The target is a type II toxin-antitoxin system mRNA interferase toxin of the RelE/StbE family, from Candidatus Uhrbacteria.

Target sequence: MDIVYQPMFLRRLKALTPTVQATVIAKVLLFADLKNHQTLGVHKLHGRLKDRYGFSVTPSIRIVFCYTTTKPREAHLLTVGPHDVYDT

Starting nanobody, numbered sequentially rather than by an antibody scheme: QVQLVESGGGLVQAGGSLRLSCAASGYTNSIEIMGWFRQAPGKEREGVAAMYWDDDKPLYADSVKGRFTISRDKGKNTVYLQMDSLKPEDTATYYCAALTKKRRGKIRVQWGQGTQVTVSS

A model of the two together, with the target as the first chain:
């Protein structure tokens, strides 16, 4: 599956501590294979984020992404960080 | 496309050492990150170590800090994992992975076929 880094995702990734960065990178590499999405806990978000998806990297750090309408479909990584990333 | 081939796995007693190698071929100038993952039977694949290809700064999982060292040789397009003070819990198939960057911020991930590491007590 094609993945696209959004600029906000990269900025927030680089601002994380090295240990958390390692975990996020590992989860992104697994995420690139659709077979891992269930194990990663990928789920649809609701409310203000209804057309978006997310999964936890650590108990406190989450990734938010969306799918494109193009064919083939791409996943765009929108942001990463603490609980409040779901509020943006 | 990038192809990855791991080598260096084997059987070793606890406290021993192994050095894994992962050779990259193909469009290797697109590589941004290389890393090592492992998967024990019945467990999920987990990250072990990674590094940005141009930044020579390693990243490690907590479980291997101080025991494992990731390094690279850019001239050979090869990443290494030096594994010291091995424990039976380190027994797994070890996979190399590369994150490559394409145009417009697109990224792809390539995986190696894996090499078995078995640490006996």
């Amino acid at each position: 599956m094609d993945i696209v880094y959004q600029p906000m995702f990269l900025r927030r990734l680089k601002a994380l501590t090295p240990t958390v960065q390692a975990t996020v990178i590992a989860k992104v590499l697994l995420f690139a294979d659709l077979k891992n999405h269930q194990t990663l806990g990928v789920h649809k978000l609701h409310g203000r984020l209804k057309d978006r998806y997310g999964f936890s990297v650590t108990p406190s750090i989450r990734i938010v992404f969306c799918y494109t309408t193009t064919k083939p479909r791409e996943a765009h990584l929108l942001t990463v960080g603490p609980h409040d990333v779901y509020d943006t | 496309q990038v192809q990855l081939v791991e080598s260096g796995g084997g059987l070793v007693q606890a406290g021993g050492s192994l050095r894994l190698s992962c050779a990259a071929s193909g469009y290797t100038n697109s590589i941004e990150i290389m890393g090592w993952f492992r998967q024990a039977p019945g467990k999920e694949r987990e990250g072990v170590a990674a590094m940005y290809w141009d930044d020579d700064k390693p990243l490690y999982a907590d479980s291997v800090k101080g025991r494992f060292t990731i390094s690279r040789d850019k001239g050979k397009n090869t990443v290494y994992l030096q594994m010291d003070s091995l424990k039976p819990e380190d027994t797994a198939t070890y996979y190399c992975a590369a994150l490559t960057k394409k145009r417009r911020g697109k990224i792809r991930v390539q995986w190696g076929q894996g090499t078995q590491v078995t640490v006996s007590s």

All structures and effects on binding described here are computed predictions, not measurements.

## Y52R

In the starting design, the first template, CDR2 residue Y52 lies against target K14 and I25 and hydrogen-bonds to Q21. The replacement Y52R is expected to hurt binding. Arginine finds no lasting contact, which suggests that the aromatic ring suits this helical surface better.

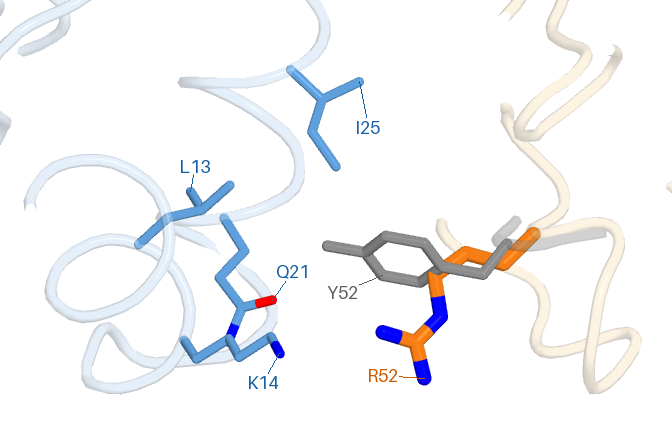
Y52R near target L13, K14, Q21 and I25, with the old side chain gray, the new one orange and target residues blue. Dashes in these pictures mark polar contacts in a single prediction; the text follows the consensus of the predictions, so the two can differ.

## A97M, R104I and G105F

In CDR3, A97 grazes target L29, R104 grazes V4, and G105 forms a backbone hydrogen bond with Y5. Together, these replacements are expected to hurt. M97 settles against L29 and F105 against Y5 and P7, but binder E44, R45 and R108 lose packing, which may outweigh those gains.

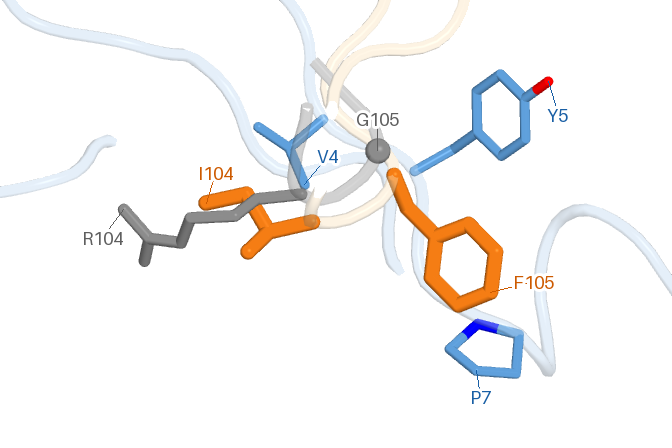
G105F and R104I beside target V4, Y5 and P7.

## I33S

I33 in CDR1 rests on target I25. Serine here is expected to hurt. It makes no stable contact, probably being too short and polar to cover that hydrophobic side chain.

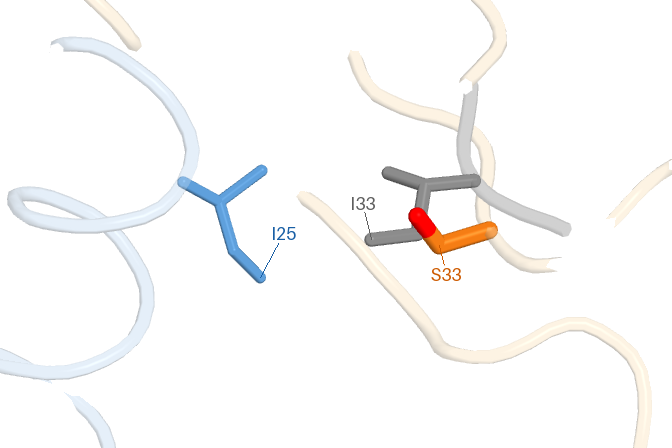
I33S next to target I25.

## G105V

This variant puts valine in place of G105, the backbone partner of target Y5. The change is expected to hurt. The hydrogen bond survives and valine adds contact with target V4, so the contacts leave the result unexplained.

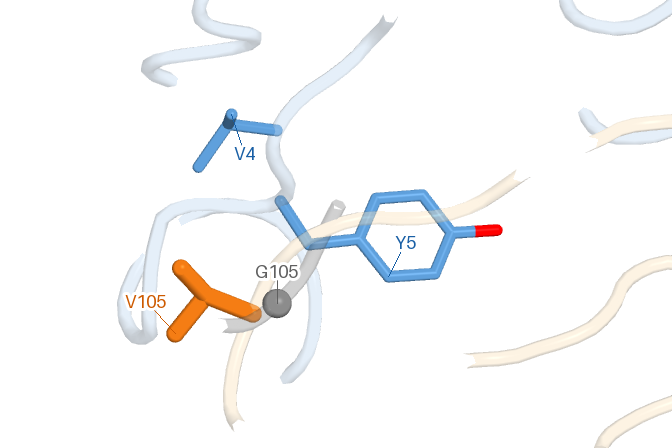
G105V with target V4 and Y5.

## Y52R, G105T and V109A

Binder Y52 touches target K14, Q21 and I25, G105 pairs with Y5, and V109 sits against L29 and A32. The combination is expected to hurt. R52 and T105 keep the hydrogen bonds, but the tyrosine's packing disappears and A109 only brushes its neighbors. Reduced packing is a plausible cause, though the three effects cannot be separated.

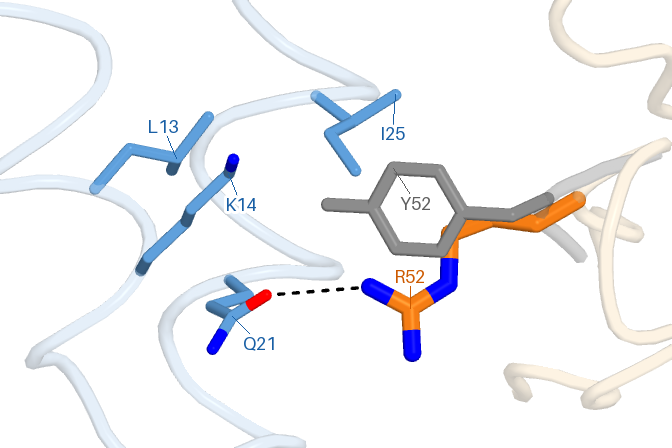
Y52R facing target L13, K14, Q21 and I25.

## G105N

Asparagine replaces G105, which holds target Y5 through its backbone alone. This is expected to help, and the variant becomes the template. N105 keeps the hydrogen bond and also lies against Y5, perhaps steadying CDR3 along the target strand.

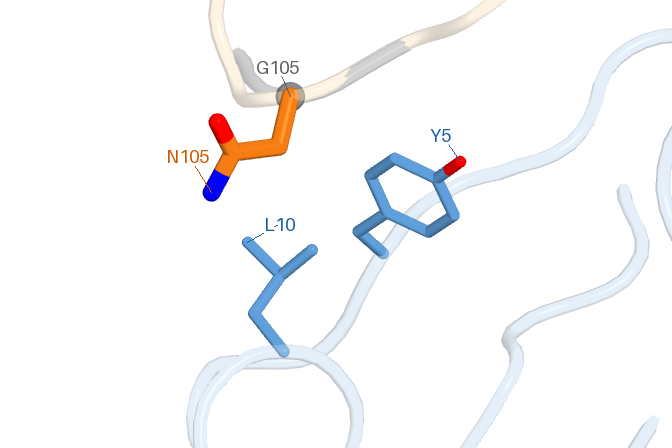
G105N near target Y5 and L10.

## N105G, K106E and R108F

In the template, N105 contacts target Y5, K106 forms salt bridges with D2 and E74, and R108 bridges to D2. Replacing all three is expected to hurt. G105 retains only the backbone bond, F108 scarcely reaches D2, and E106 puts a negative charge beside E74. Trading attraction for repulsion at this acidic patch probably contributes.

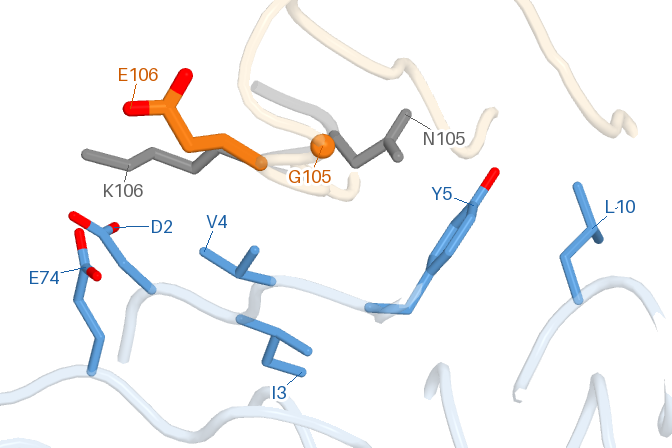
N105G and K106E with target D2, Y5, E74 and nearby residues.

## Y52R, I107V and V109A

Binder Y52 contacts target K14, Q21 and I25, while V109 meets L29 and A32. I107 pairs with the backbone of target I3 and leans on I3 and Y5. The variant is expected to make little difference, so the template stays.

V107 preserves the isoleucine's contacts, whereas R52 disengages and A109 hardly reaches the target. Binder K102 gains a salt bridge to target D2. That bridge also appeared in the previous Y52R combination, so it may be only part of what offsets the losses.

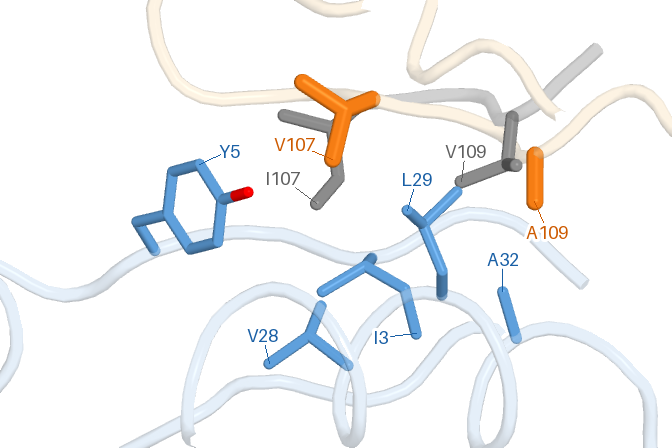
I107V and V109A among target I3, Y5, V28, L29 and A32.

## L99F

L99 in CDR3 touches target L29. Enlarging it to phenylalanine is expected to hurt. The ring reaches I25 and V28 as well, but binder Y52 loses target I25 and W111 loses L30. In this template, the extra bulk may unsettle neighboring contacts.

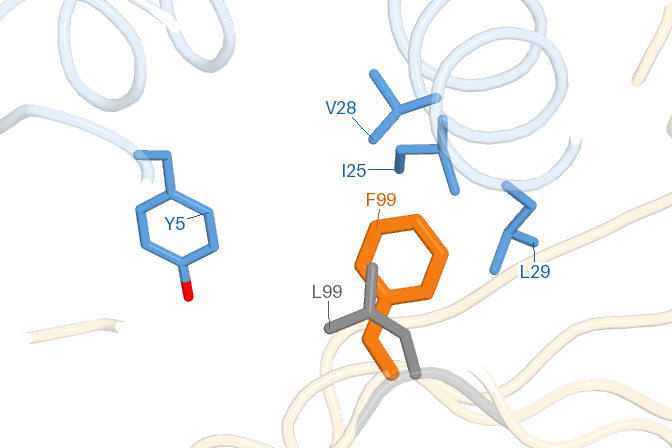
L99F beside target Y5, I25, V28 and L29.

## L99F, K102L and V109A

Binder L99 rests on target L29, V109 rests on L29 and A32, and K102 has no regular partner. These replacements are expected to help, and all three enter the template.

F99 now contacts target I3, V28 and L29, L102 lies against D2, and A109 makes only glancing contact. Binder Y52 and W111 keep their packing. Alanine may leave room for the ring, although its contribution cannot be separated from that of K102L.

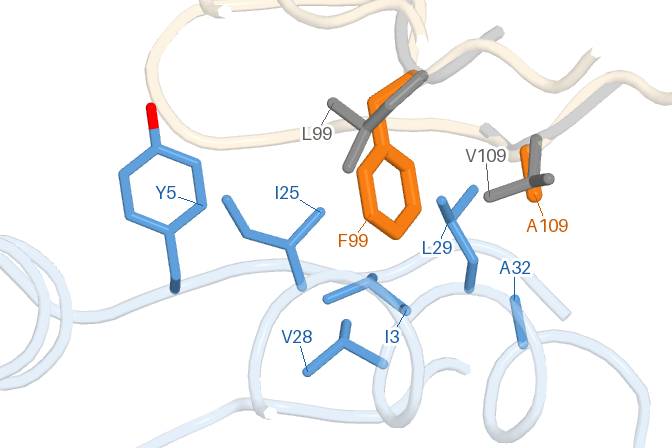
L99F and V109A among target I3, Y5, I25, V28, L29 and A32.

## A98L

Binder A98 just grazes target L29. Leucine is expected to hurt badly. It makes no lasting target contact, while binder F37 loses target L30 and L102 loses D2. The larger side chain may disturb the base of CDR3.

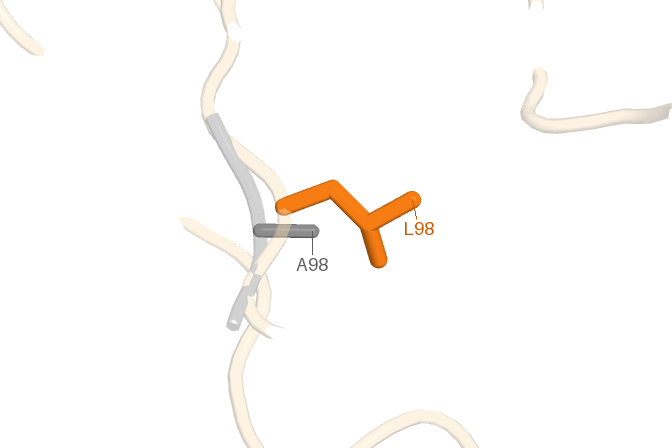
A98L, with no target residue close enough to be drawn.

## Y52N, N105F and K106R

Binder Y52 meets target K14, Q21 and I25, N105 holds Y5, and K106 touches D2 and V4 while bridging to E74. This set is expected to hurt greatly. F105 keeps Y5 and adds L10, and R106 keeps V4 and E74. However, N52 loses contact and binder L59 leaves target P18 and Q21, suggesting that the damage lies largely on the CDR2 side.

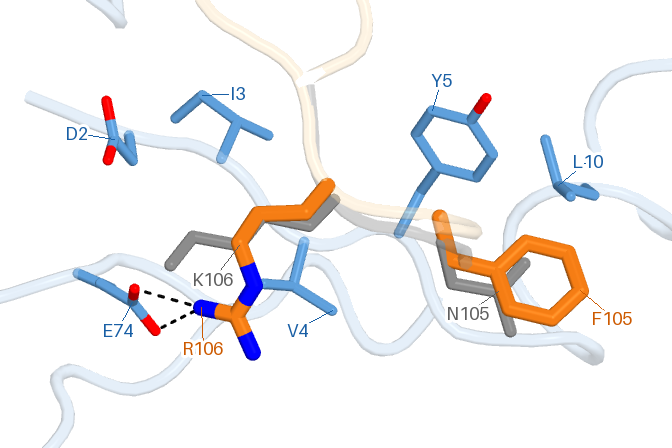
K106R and N105F with target D2, V4, Y5, L10, E74 and neighboring I3.

## I33H, N105R and R108K

Binder I33 covers target I25, N105 pairs with Y5, and R108 forms a salt bridge with D2. Changing them together is expected to hurt severely. H33 still meets I25, but R105 loses the backbone bond, K108 loses the salt bridge, and binder I107 stops packing against target I3. CDR3 appears to loosen from the strand.

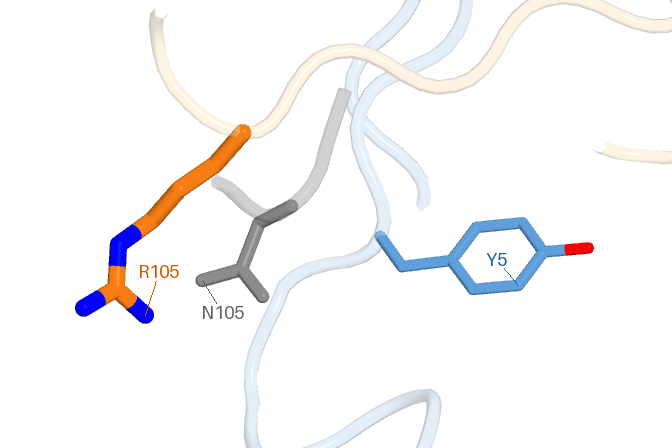
N105R near target Y5.

## F99Q

Binder F99 sits among target I3, V28 and L29. Glutamine in its place is expected to hurt substantially. Q99 turns to target Y5, touching it and forming a hydrogen bond, but leaves the hydrophobic cluster. A polar contact seems a poor exchange for covering that surface.

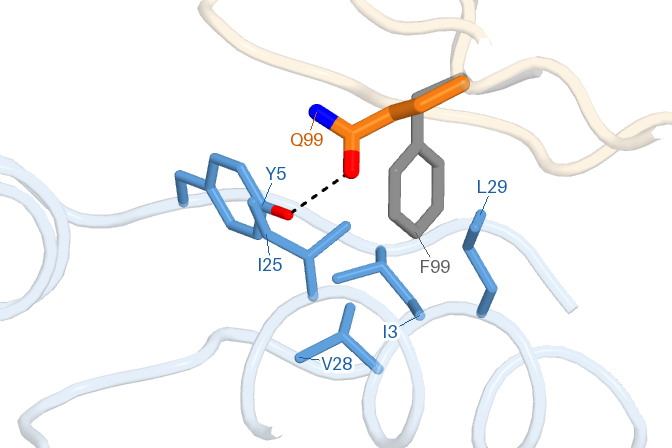
F99Q with target I3, Y5, I25, V28 and L29.

## E32A, R104P and I107V

Binder E32 and R104 have no steady partners, while I107 pairs with the target I3 backbone and touches I3 and Y5. The variant is expected to help and becomes the template.

V107 keeps both interactions with I3 but gives up Y5, and binder A32 and P104 remain unengaged. These contacts do not explain the gain. Proline might stiffen the loop in a useful shape, but no variant tests it alone.

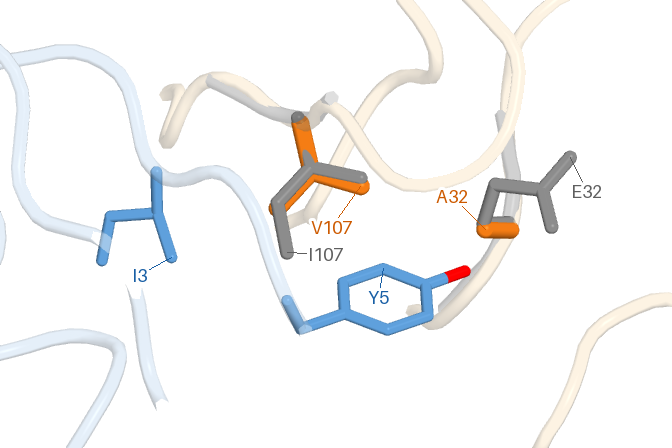
I107V and E32A, shown with target I3 and Y5.

## A32G, I33V and F99L

Binder A32 has no consistent contact, I33 meets target I25, and F99 covers V28 and L29. Shrinking all three is expected to hurt. G32 stays unengaged, V33 only skims I25, and L99 loses V28. Thinner hydrophobic coverage of the helix is a likely reason.

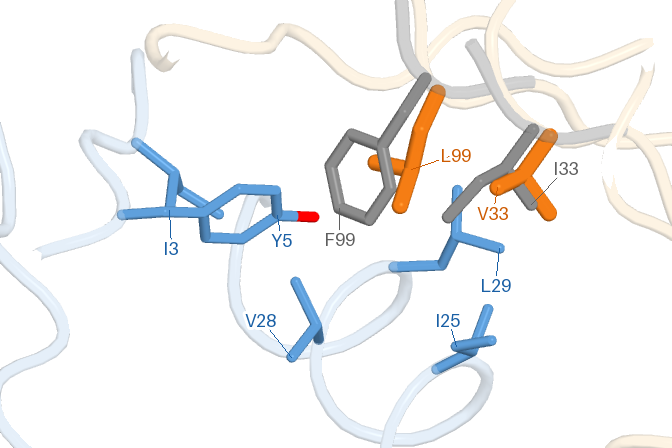
F99L and I33V near target I3, Y5, I25, V28 and L29.

## L102Y, N105W and V107N

Binder L102 touches target D2, while N105 and V107 form backbone bonds with Y5 and I3, respectively. These replacements are expected to hurt heavily. Both bonds vanish, Y102 loses contact, and W105 and N107 merely brush the target. A bulky tryptophan and a polar residue at a hydrophobic site may together dislodge the loop.

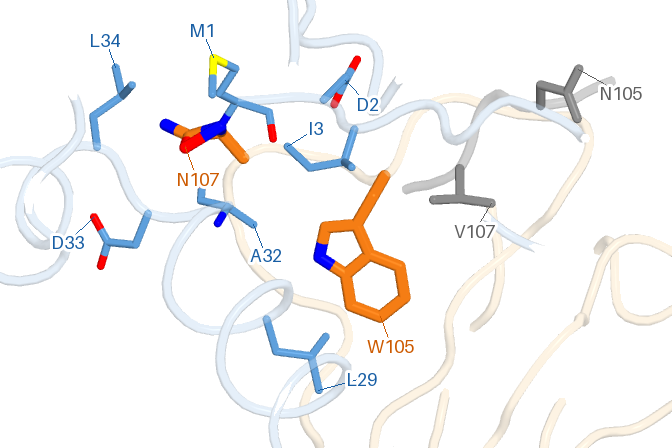
V107N and N105W, with the old binder laid onto the new pose, near target residues including D2, I3 and L29.

## The final design

The best design carries E32A, L99F, K102L, R104P, G105N, I107V and V109A. Together they are expected to help greatly relative to the starting nanobody, and the interface is predicted with confidence.

Final sequence: QVQLVESGGGLVQAGGSLRLSCAASGYTNSIAIMGWFRQAPGKEREGVAAMYWDDDKPLYADSVKGRFTISRDKGKNTVYLQMDSLKPEDTATYYCAAFTKLRPNKVRAQWGQGTQVTVSS

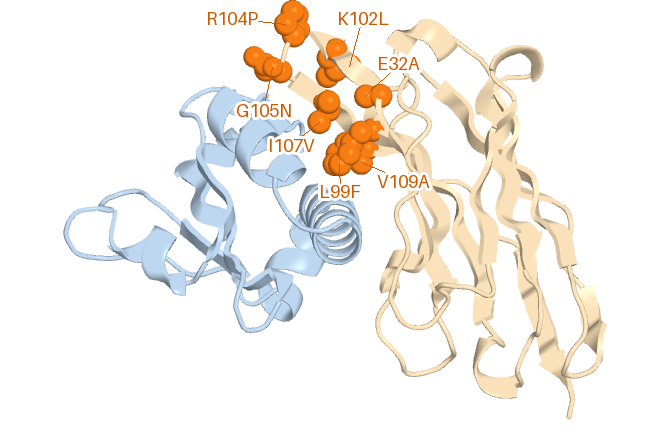
The final complex, with the target pale blue, the binder pale orange and side chains that differ from the start as orange spheres.

## What the target wants

The predictions favor a CDR3 paired with the target's N-terminal strand, with backbone bonds from binder positions 105 and 107 to target Y5 and I3. Asparagine is preferred at 105, and valine or isoleucine suits 107. Positively charged K106 and R108 complement target E74 and D2.

Across the helical surface, they favor hydrophobic cover: binder I33 and Y52 on target I25, F99 on V28 and L29, and framework F37 and W111 on L29 and L30. Phenylalanine at 99 depends on context, being favored alongside L102 and A109 but not when introduced alone.

The models argue against leucine at binder position 98, polar replacements at 33 or 99, negative charge at 106, and combinations that break the strand pairing. Y52 is best retained, although one combination tolerates its loss. Added bulk is generally disfavored when its new contacts come at the cost of established ones.